Designing a minibinder against a bacterial NUDIX protein

The target is a bacterial NUDIX domain-containing protein, from a family known for hydrolysing nucleoside diphosphate derivatives.

Target sequence: MSEQHMRDPLPANPRRASRIILIGPGRRVLYLRAQEPQSGKVFWVMPGGGLEGAETFEQAAIRELDEEVGCPFTLGPCVWIRRHRHLWNGRPADQVERFFVAHTETWVMNPASQDAYITDHKWWTLDQLKSSREEFAPRSVSELLPDVLKGHYPSEPLDCGV

The starting design is a 67-residue helical minibinder: SEPERLIAEGIALMAELRKYKSPEAKEAYYALRKYVRAVDMFDYSPEVLEQAKKQIEIARAVLAELQ

A model of the two together, with the target as the first chain:
Amino acid sequence: MSEQHMRDPLPANPRRASRIILIGPGRRVLYLRAQEPQSGKVFWVMPGGGLEGAETFEQAAIRELDEEVGCPFTLGPCVWIRRHRHLWNGRPADQVERFFVAHTETWVMNPASQDAYITDHKWWTLDQLKSSREEFAPRSVSELLPDVLKGHYPSEPLDCGV
Amino acid sequence: SEPERLIAEGIALMAELRKYKSPEAKEAYYALRKYVRAVDMFDYSPEVLEQAKKQIEIARAVLAELQ
């Protein structure tokens, strides 16, 4: 399906979401396993979700970590941004995601809630991400993640693609 | 569309529910979050849509009692 389908202009208020690059012990990054119920298709997504009410992106990132992961963490800066235009139910949709780095000292999770399509989680090393045949969002994670793991953050968030 | 309206209303109700500390508000919030976010992601099967609608109605009732 074409990402830029002729329905420009897009909605005035794009859906806004925060995502978290949560780095735990061993420089592993947390991904949640999503499974599309009808097709069985699997992909991996970082914790996060849409802004609620009048939240800032940072407030949403903190809330999503508390709700989906439930571990102590230290929130860092926004390092990646993703703008994704697509068709959803035949209508134009526009989504802006901001990716925040965060650090935790534990792999133990205590989530308050888990979305219905989430079936598992895993703390991935960079080598595992590079060698895996699984589908990850963003697709370029193995290329972008090394600087983040080294603590080398861009002066402005990088466009991380789809 | 109906899924888009459900998502928008569900998110608004979630934000309102978070203002309250009661066990009823928390229960309604997490039940609503579970199904609204599934619809938002890609799961708009009839079963999930019906659950999202049910949780929206429950959330409205809970808020009416709290407000």

The site takes in a target helix carrying R63, E64, D66, E67 and E68, strand residues including R15, G48, W88, R91 and A93, and loops around E52 and from A112 to Y117. All structures and binding outcomes here are computed predictions, and none has been measured. Each variant makes two substitutions in the binder and is compared with the running best, initially the starting design.

1. What happens with I11L and Y30F? Binder I11, in helix 1, rests against target E52, while Y30, in helix 2, lies on target E67, A112 and S113. The pair is predicted to be harmless, and the starting design stays. L11 only grazes E52, but F30 keeps the tyrosine's partners, suggesting that the hydroxyl adds little.

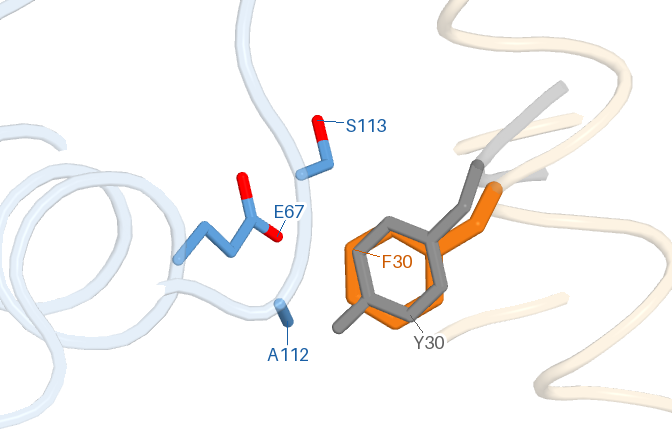
Y30F beside target E67, A112 and S113, with the old side chain gray, the new one orange and target residues blue. Each close-up shows one of several predicted models, with close polar atoms joined by dashes; the discussion ignores those that don't recur across predictions.

2. How do P3R and M41L fare? Binder P3 has no lasting target contact, and M41, late in helix 2, leans on target F43 and Y117. Predicted affinity is about the same, so neither is kept. R3 also stays clear. L41 retains Y117 and forms a backbone hydrogen bond with target W88, so another hydrophobic residue seems to serve here.

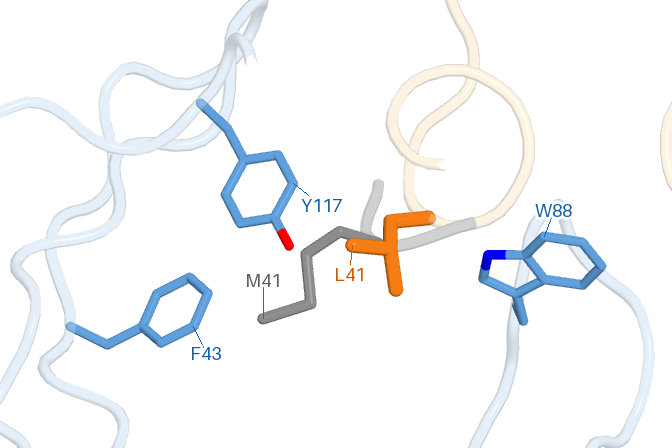
M41L with target F43, W88 and Y117.

3. What comes of E4A and R18Q? In binder helix 1, E4 brushes target R91, while R18 lies against target E52 and R63 and forms salt bridges with E52 and E55. The predicted effect is neutral, and the running best stands. A4 loses contact and Q18 only skims E52. New contacts from binder K34 and Y35 to target D115 and A116 may compensate.

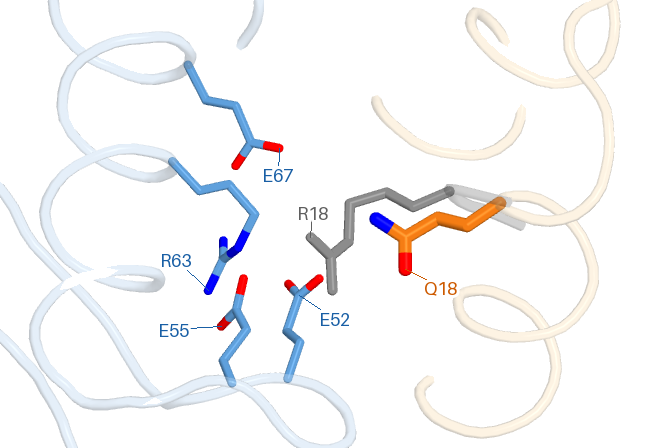
R18Q with target E52, E55, R63 and E67.

4. What do R37E and D40Y do? In binder helix 2, R37 forms salt bridges with target E64, E68 and D115 and hydrogen-bonds to the G48 backbone. Binder D40 pairs with target R15. This variant is expected to be a weaker binder and is dropped. No reliable pose emerges. Glutamate among acids would probably be repelled, though losing the R15 pairing may also count.

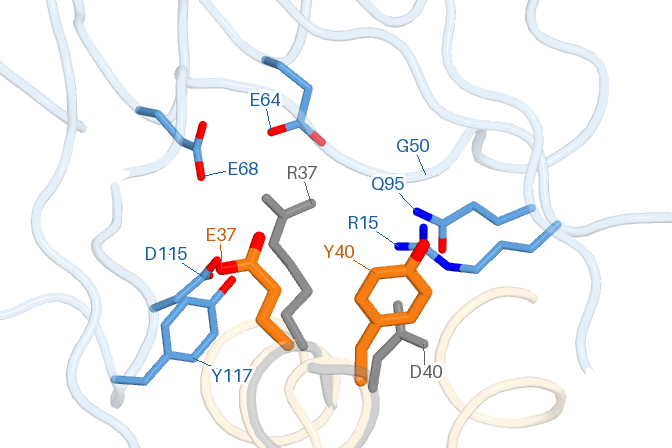
R37E and D40Y laid onto the earlier design's pose, near target R15, E64, E68 and D115.

5. How does the design respond to P3I and F42L? Binder P3 is off the interface, and F42, in the loop after helix 2, just reaches target E36. Predicted affinity hardly moves, and neither is retained. I3 makes no lasting contact. L42 settles against target W88, R91 and A93, while binder R18 stops packing against target E52, a possible trade-off.

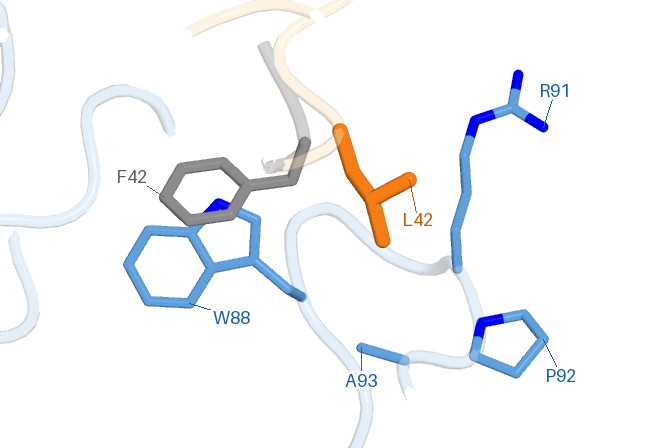
F42L near target W88, R91 and A93, with the old binder laid onto the new pose.

6. What follows from Y29R and A38Q? In binder helix 2, Y29 hydrogen-bonds to target E52 and E67, and A38 grazes target A116 and Y117. The substitutions are predicted to be harmless but are not adopted. R29 forms a salt bridge with E67 and binder Q38 rests on A116. Binder R18 loses its bridge to target E55, perhaps cancelling any gain.

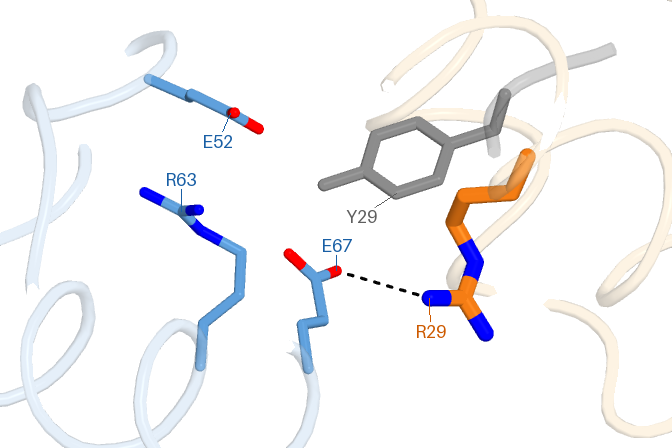
Y29R with target E52, R63 and E67.

7. Where do I11W and R37Q lead? Binder I11 touches target E52, and R37 engages target E64, E68 and D115. Predicted affinity is lower, so the starting design remains. The complex cannot be modelled with confidence. Glutamine cannot form salt bridges, which suggests that R37's charge matters, although the bulky tryptophan could contribute.

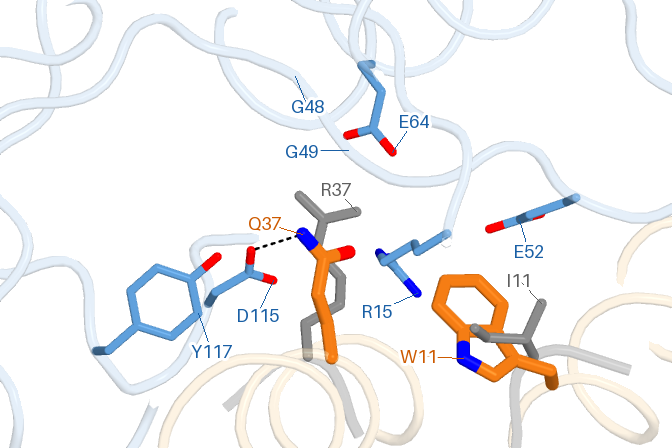
R37Q and I11W with target E52, E64, D115 and Y117.

8. What is the effect of M14F and R33H? Binder M14, in helix 1, lies on target E52. R33, in helix 2, forms salt bridges with target E64, E67 and E68. The pair is predicted to be harmful and is discarded. No dependable pose is found. Histidine, shorter and mostly uncharged, is probably a poor partner for these acids, but F14's share is unknown.

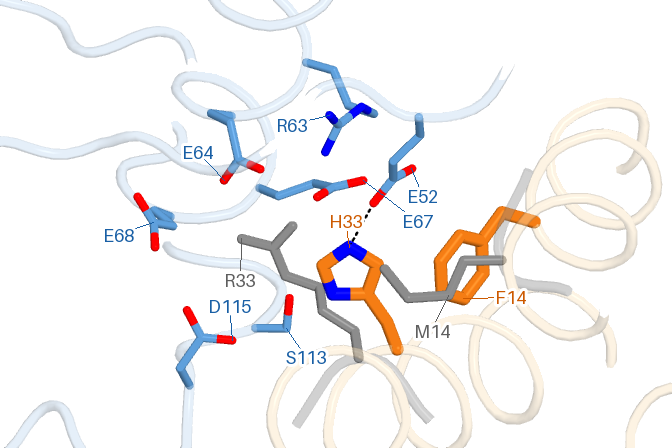
R33H and M14F with target E52, E64, E67 and E68.

9. What happens with I11Q and M14R? Both original binder side chains are hydrophobic and sit against target E52. This variant is expected to be a stronger binder and becomes the running best. Q11 still lies on E52, while R14 forms salt bridges with target E52 and E67, despite the nearby R63. Binder R18 gives up E52. Better charge matching is a plausible reason, though neither substitution is tested alone.

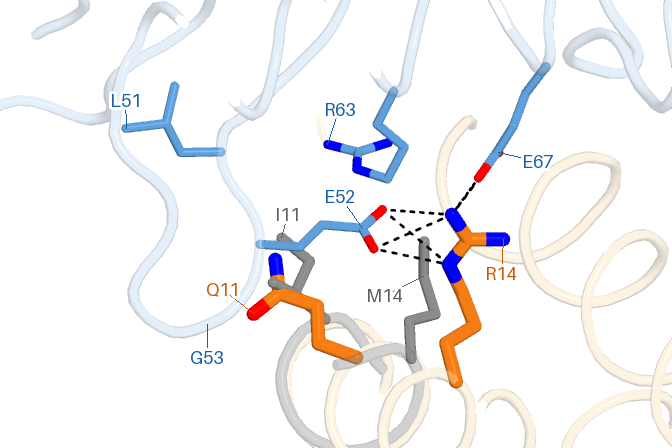
M14R and I11Q with target E52, G53, R63 and E67.

10. How do R33L and F42S fare? Binder R33 now pairs with target E64, E67, E68 and D115, and F42 rests on target F43 and Y117. The predicted effect is negative, and neither is kept. The binder docks differently, with L33 against target I62 and D66 and S42 out of steady contact. Losing both salt bridges and loop packing may unseat it.

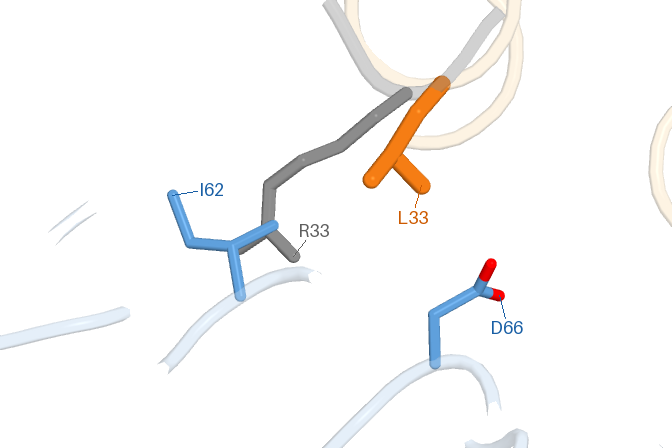
R33L near target I62 and D66, with the old binder laid onto the new pose.

11. What comes of R14M and K34A? Binder R14 bridges target E52 and E67, while K34, in helix 2, lies on target A116 and shares a backbone hydrogen bond with it. Predicted affinity is far lower, and the running best holds. The pose shifts: M14 merely rests on E52, A34 touches target D115 and A116, and binder R33 loses target E68. Both substitutions remove positive charge facing an acidic surface, a likely cause.

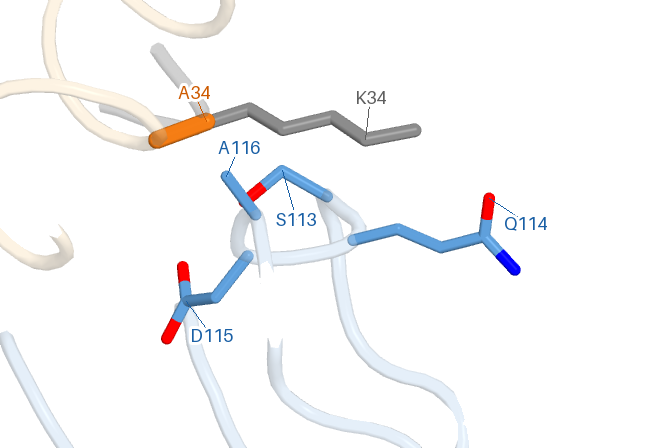
K34A with target S113, Q114, D115 and A116.

12. What do R33D and Y44V do? Binder R33 sits among the target's acids, and loop residue Y44 lies on target W88. The variant is expected to be a weaker binder and is set aside. D33 hydrogen-bonds to target S113 but is close to the like charges of E52 and E67, while V44 moves to target Q38 and Y117. Binder R14 and R37 also lose salt bridges, so the charge reversal may disturb its neighbours.

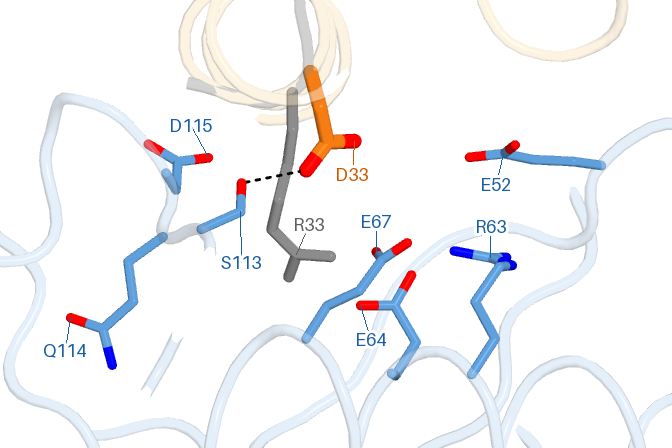
R33D with target E52, E64, E67, S113 and D115.

13. What follows from K34Q and E47S? Binder K34 contacts target A116, and E47, in helix 3, brushes target Q38. The pair is predicted to be harmless, leaving the running best in place. S47 has no lasting contact, and Q34 preserves both the packing and the backbone hydrogen bond. Position 34 apparently needs no charge, which points toward R14M in variant 11, although alanine at 34 could also have hurt.

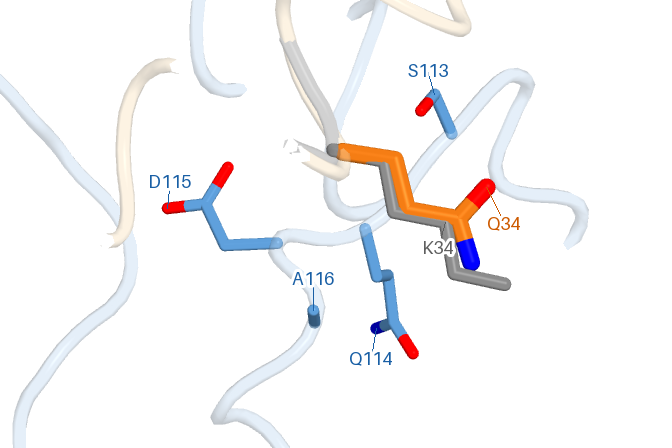
K34Q with target S113, Q114, D115 and A116.

14. Where do S22A and F42L lead? Binder loop residue S22 has no steady target contact, and F42 lies on target F43 and Y117. Predicted affinity is far higher, and both are carried forward. A22 remains clear of the target. The pose shifts, L42 rests on target R91 and A93, and binder Q11 hydrogen-bonds to the target G53 backbone. Leucine may suit this pose, but F42L brought no predicted gain in variant 5, so S22A or the earlier helix 1 substitutions may be needed too.

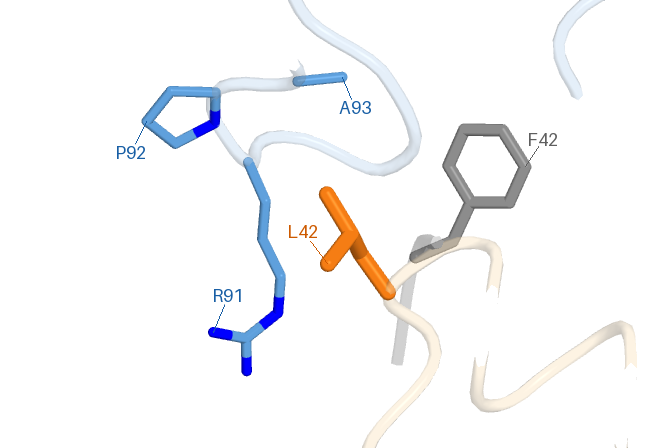
F42L near target R91, P92 and A93, with the old binder laid onto the new pose.

15. How does the design respond to R18L and R33N? Binder R18 now lies against target R63 and pairs with D66, while R33 bridges target E64, E67 and E68. The predicted effect is strongly negative, and both are rejected. No trustworthy pose results. Each substitution removes an arginine from the target's acidic helix, so either could be responsible.

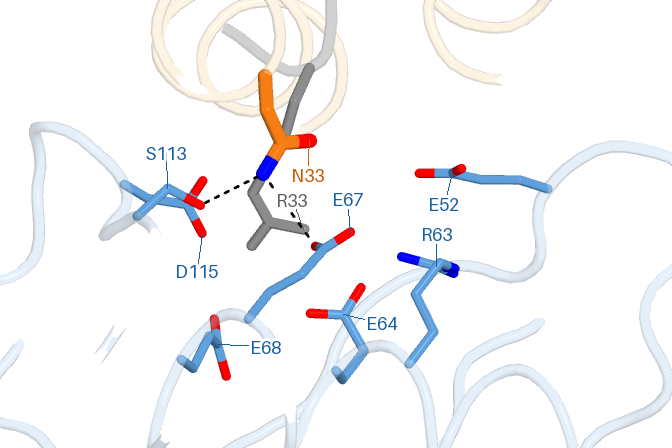
R33N with target E64, E67, E68 and S113.

16. What is the effect of R18Q and D43E? Binder R18 pairs with target D66, and loop residue D43 grazes target N89. This variant is expected to be a much weaker binder and is dropped. Q18 loses steady contact, and E43 only skims target W88, N89 and Y117. R18Q was tolerated in variant 3, so arginine may matter more in this pose, where it reaches D66. D43E cannot be ruled out.

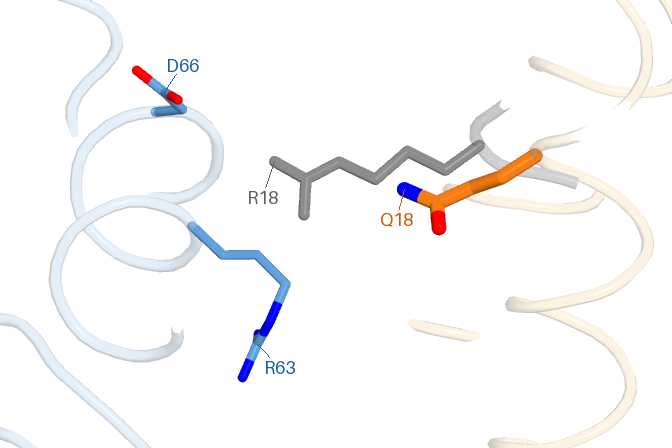
R18Q with target R63 and D66.

17. What happens with E4V and Y30F? Binder E4 is now off the interface, and Y30 lies on target E67, A112 and S113. Predicted affinity is essentially unchanged, and the running best stays. V4 makes no lasting contact and F30 keeps the same partners, again suggesting that the ring does the work.

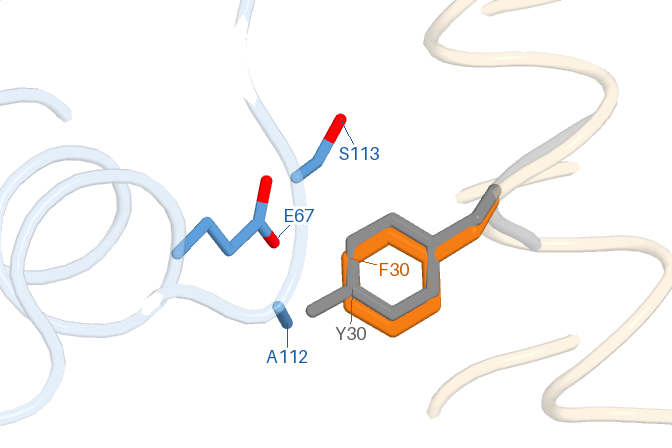
Y30F with target E67, A112 and S113.

18. How do R14Q and L42A fare? Binder R14 bridges target E52 and E67, and L42 rests on target R91 and A93. The pair is predicted to be very harmful and is not kept. Q14 hydrogen-bonds to E52 but lacks the salt bridges, A42 moves to target W88 and N89, and binder R33 loses target E68. Lost charge and a smaller loop side chain may both contribute.

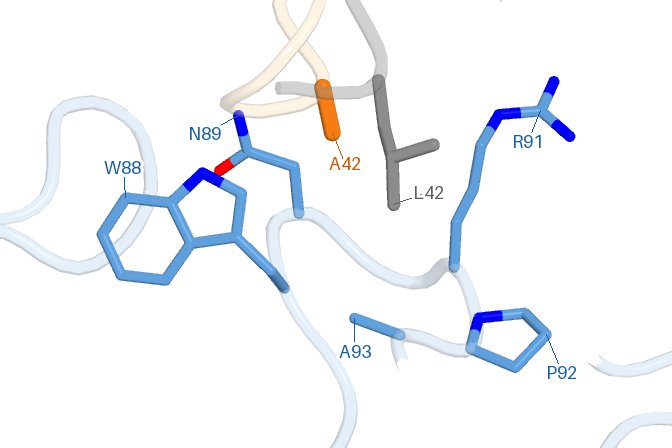
L42A with target W88, N89, R91 and A93.

The overall best is variant 14, which carries I11Q, M14R, S22A and F42L. It is expected to be a much stronger binder than the starting design, and its interface is modelled with confidence.

Final sequence: SEPERLIAEGQALRAELRKYKAPEAKEAYYALRKYVRAVDMLDYSPEVLEQAKKQIEIARAVLAELQ

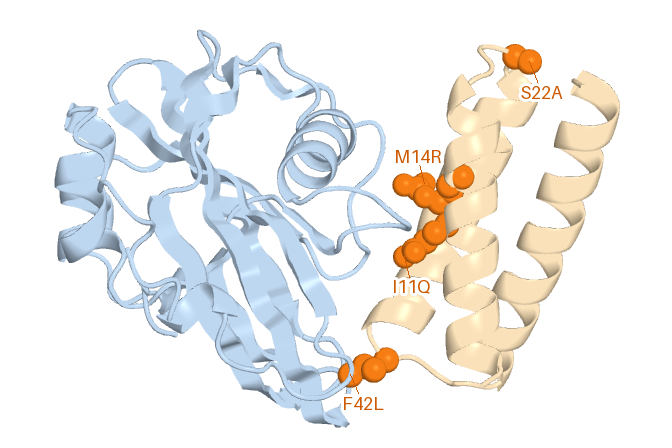
The final complex, with the target pale blue, the binder pale orange and side chains that differ from the start as orange spheres.

Above all, the predictions favor long, positively charged side chains facing this target's acids. Binder R33 and R37 engage target E64, E67, E68 and D115, R14 bridges target E52 and E67, and in the final pose R18 reaches target D66. Around them, the favored design has a polar Q11 by target G53, an aromatic ring at 30 against target A112 and S113, and an acidic D40 opposite target R15. Hydrophobic residues complete the interface, with binder M41 on target W88 and L42 on target R91 and A93.

Since substitutions come in pairs, each position's role is inferred. With that caution, the predictions argue against acidic or neutral replacements at binder positions 33 and 37, against removing the arginines at 14 and 18 from the final design, and against shrinking position 42 to alanine or serine.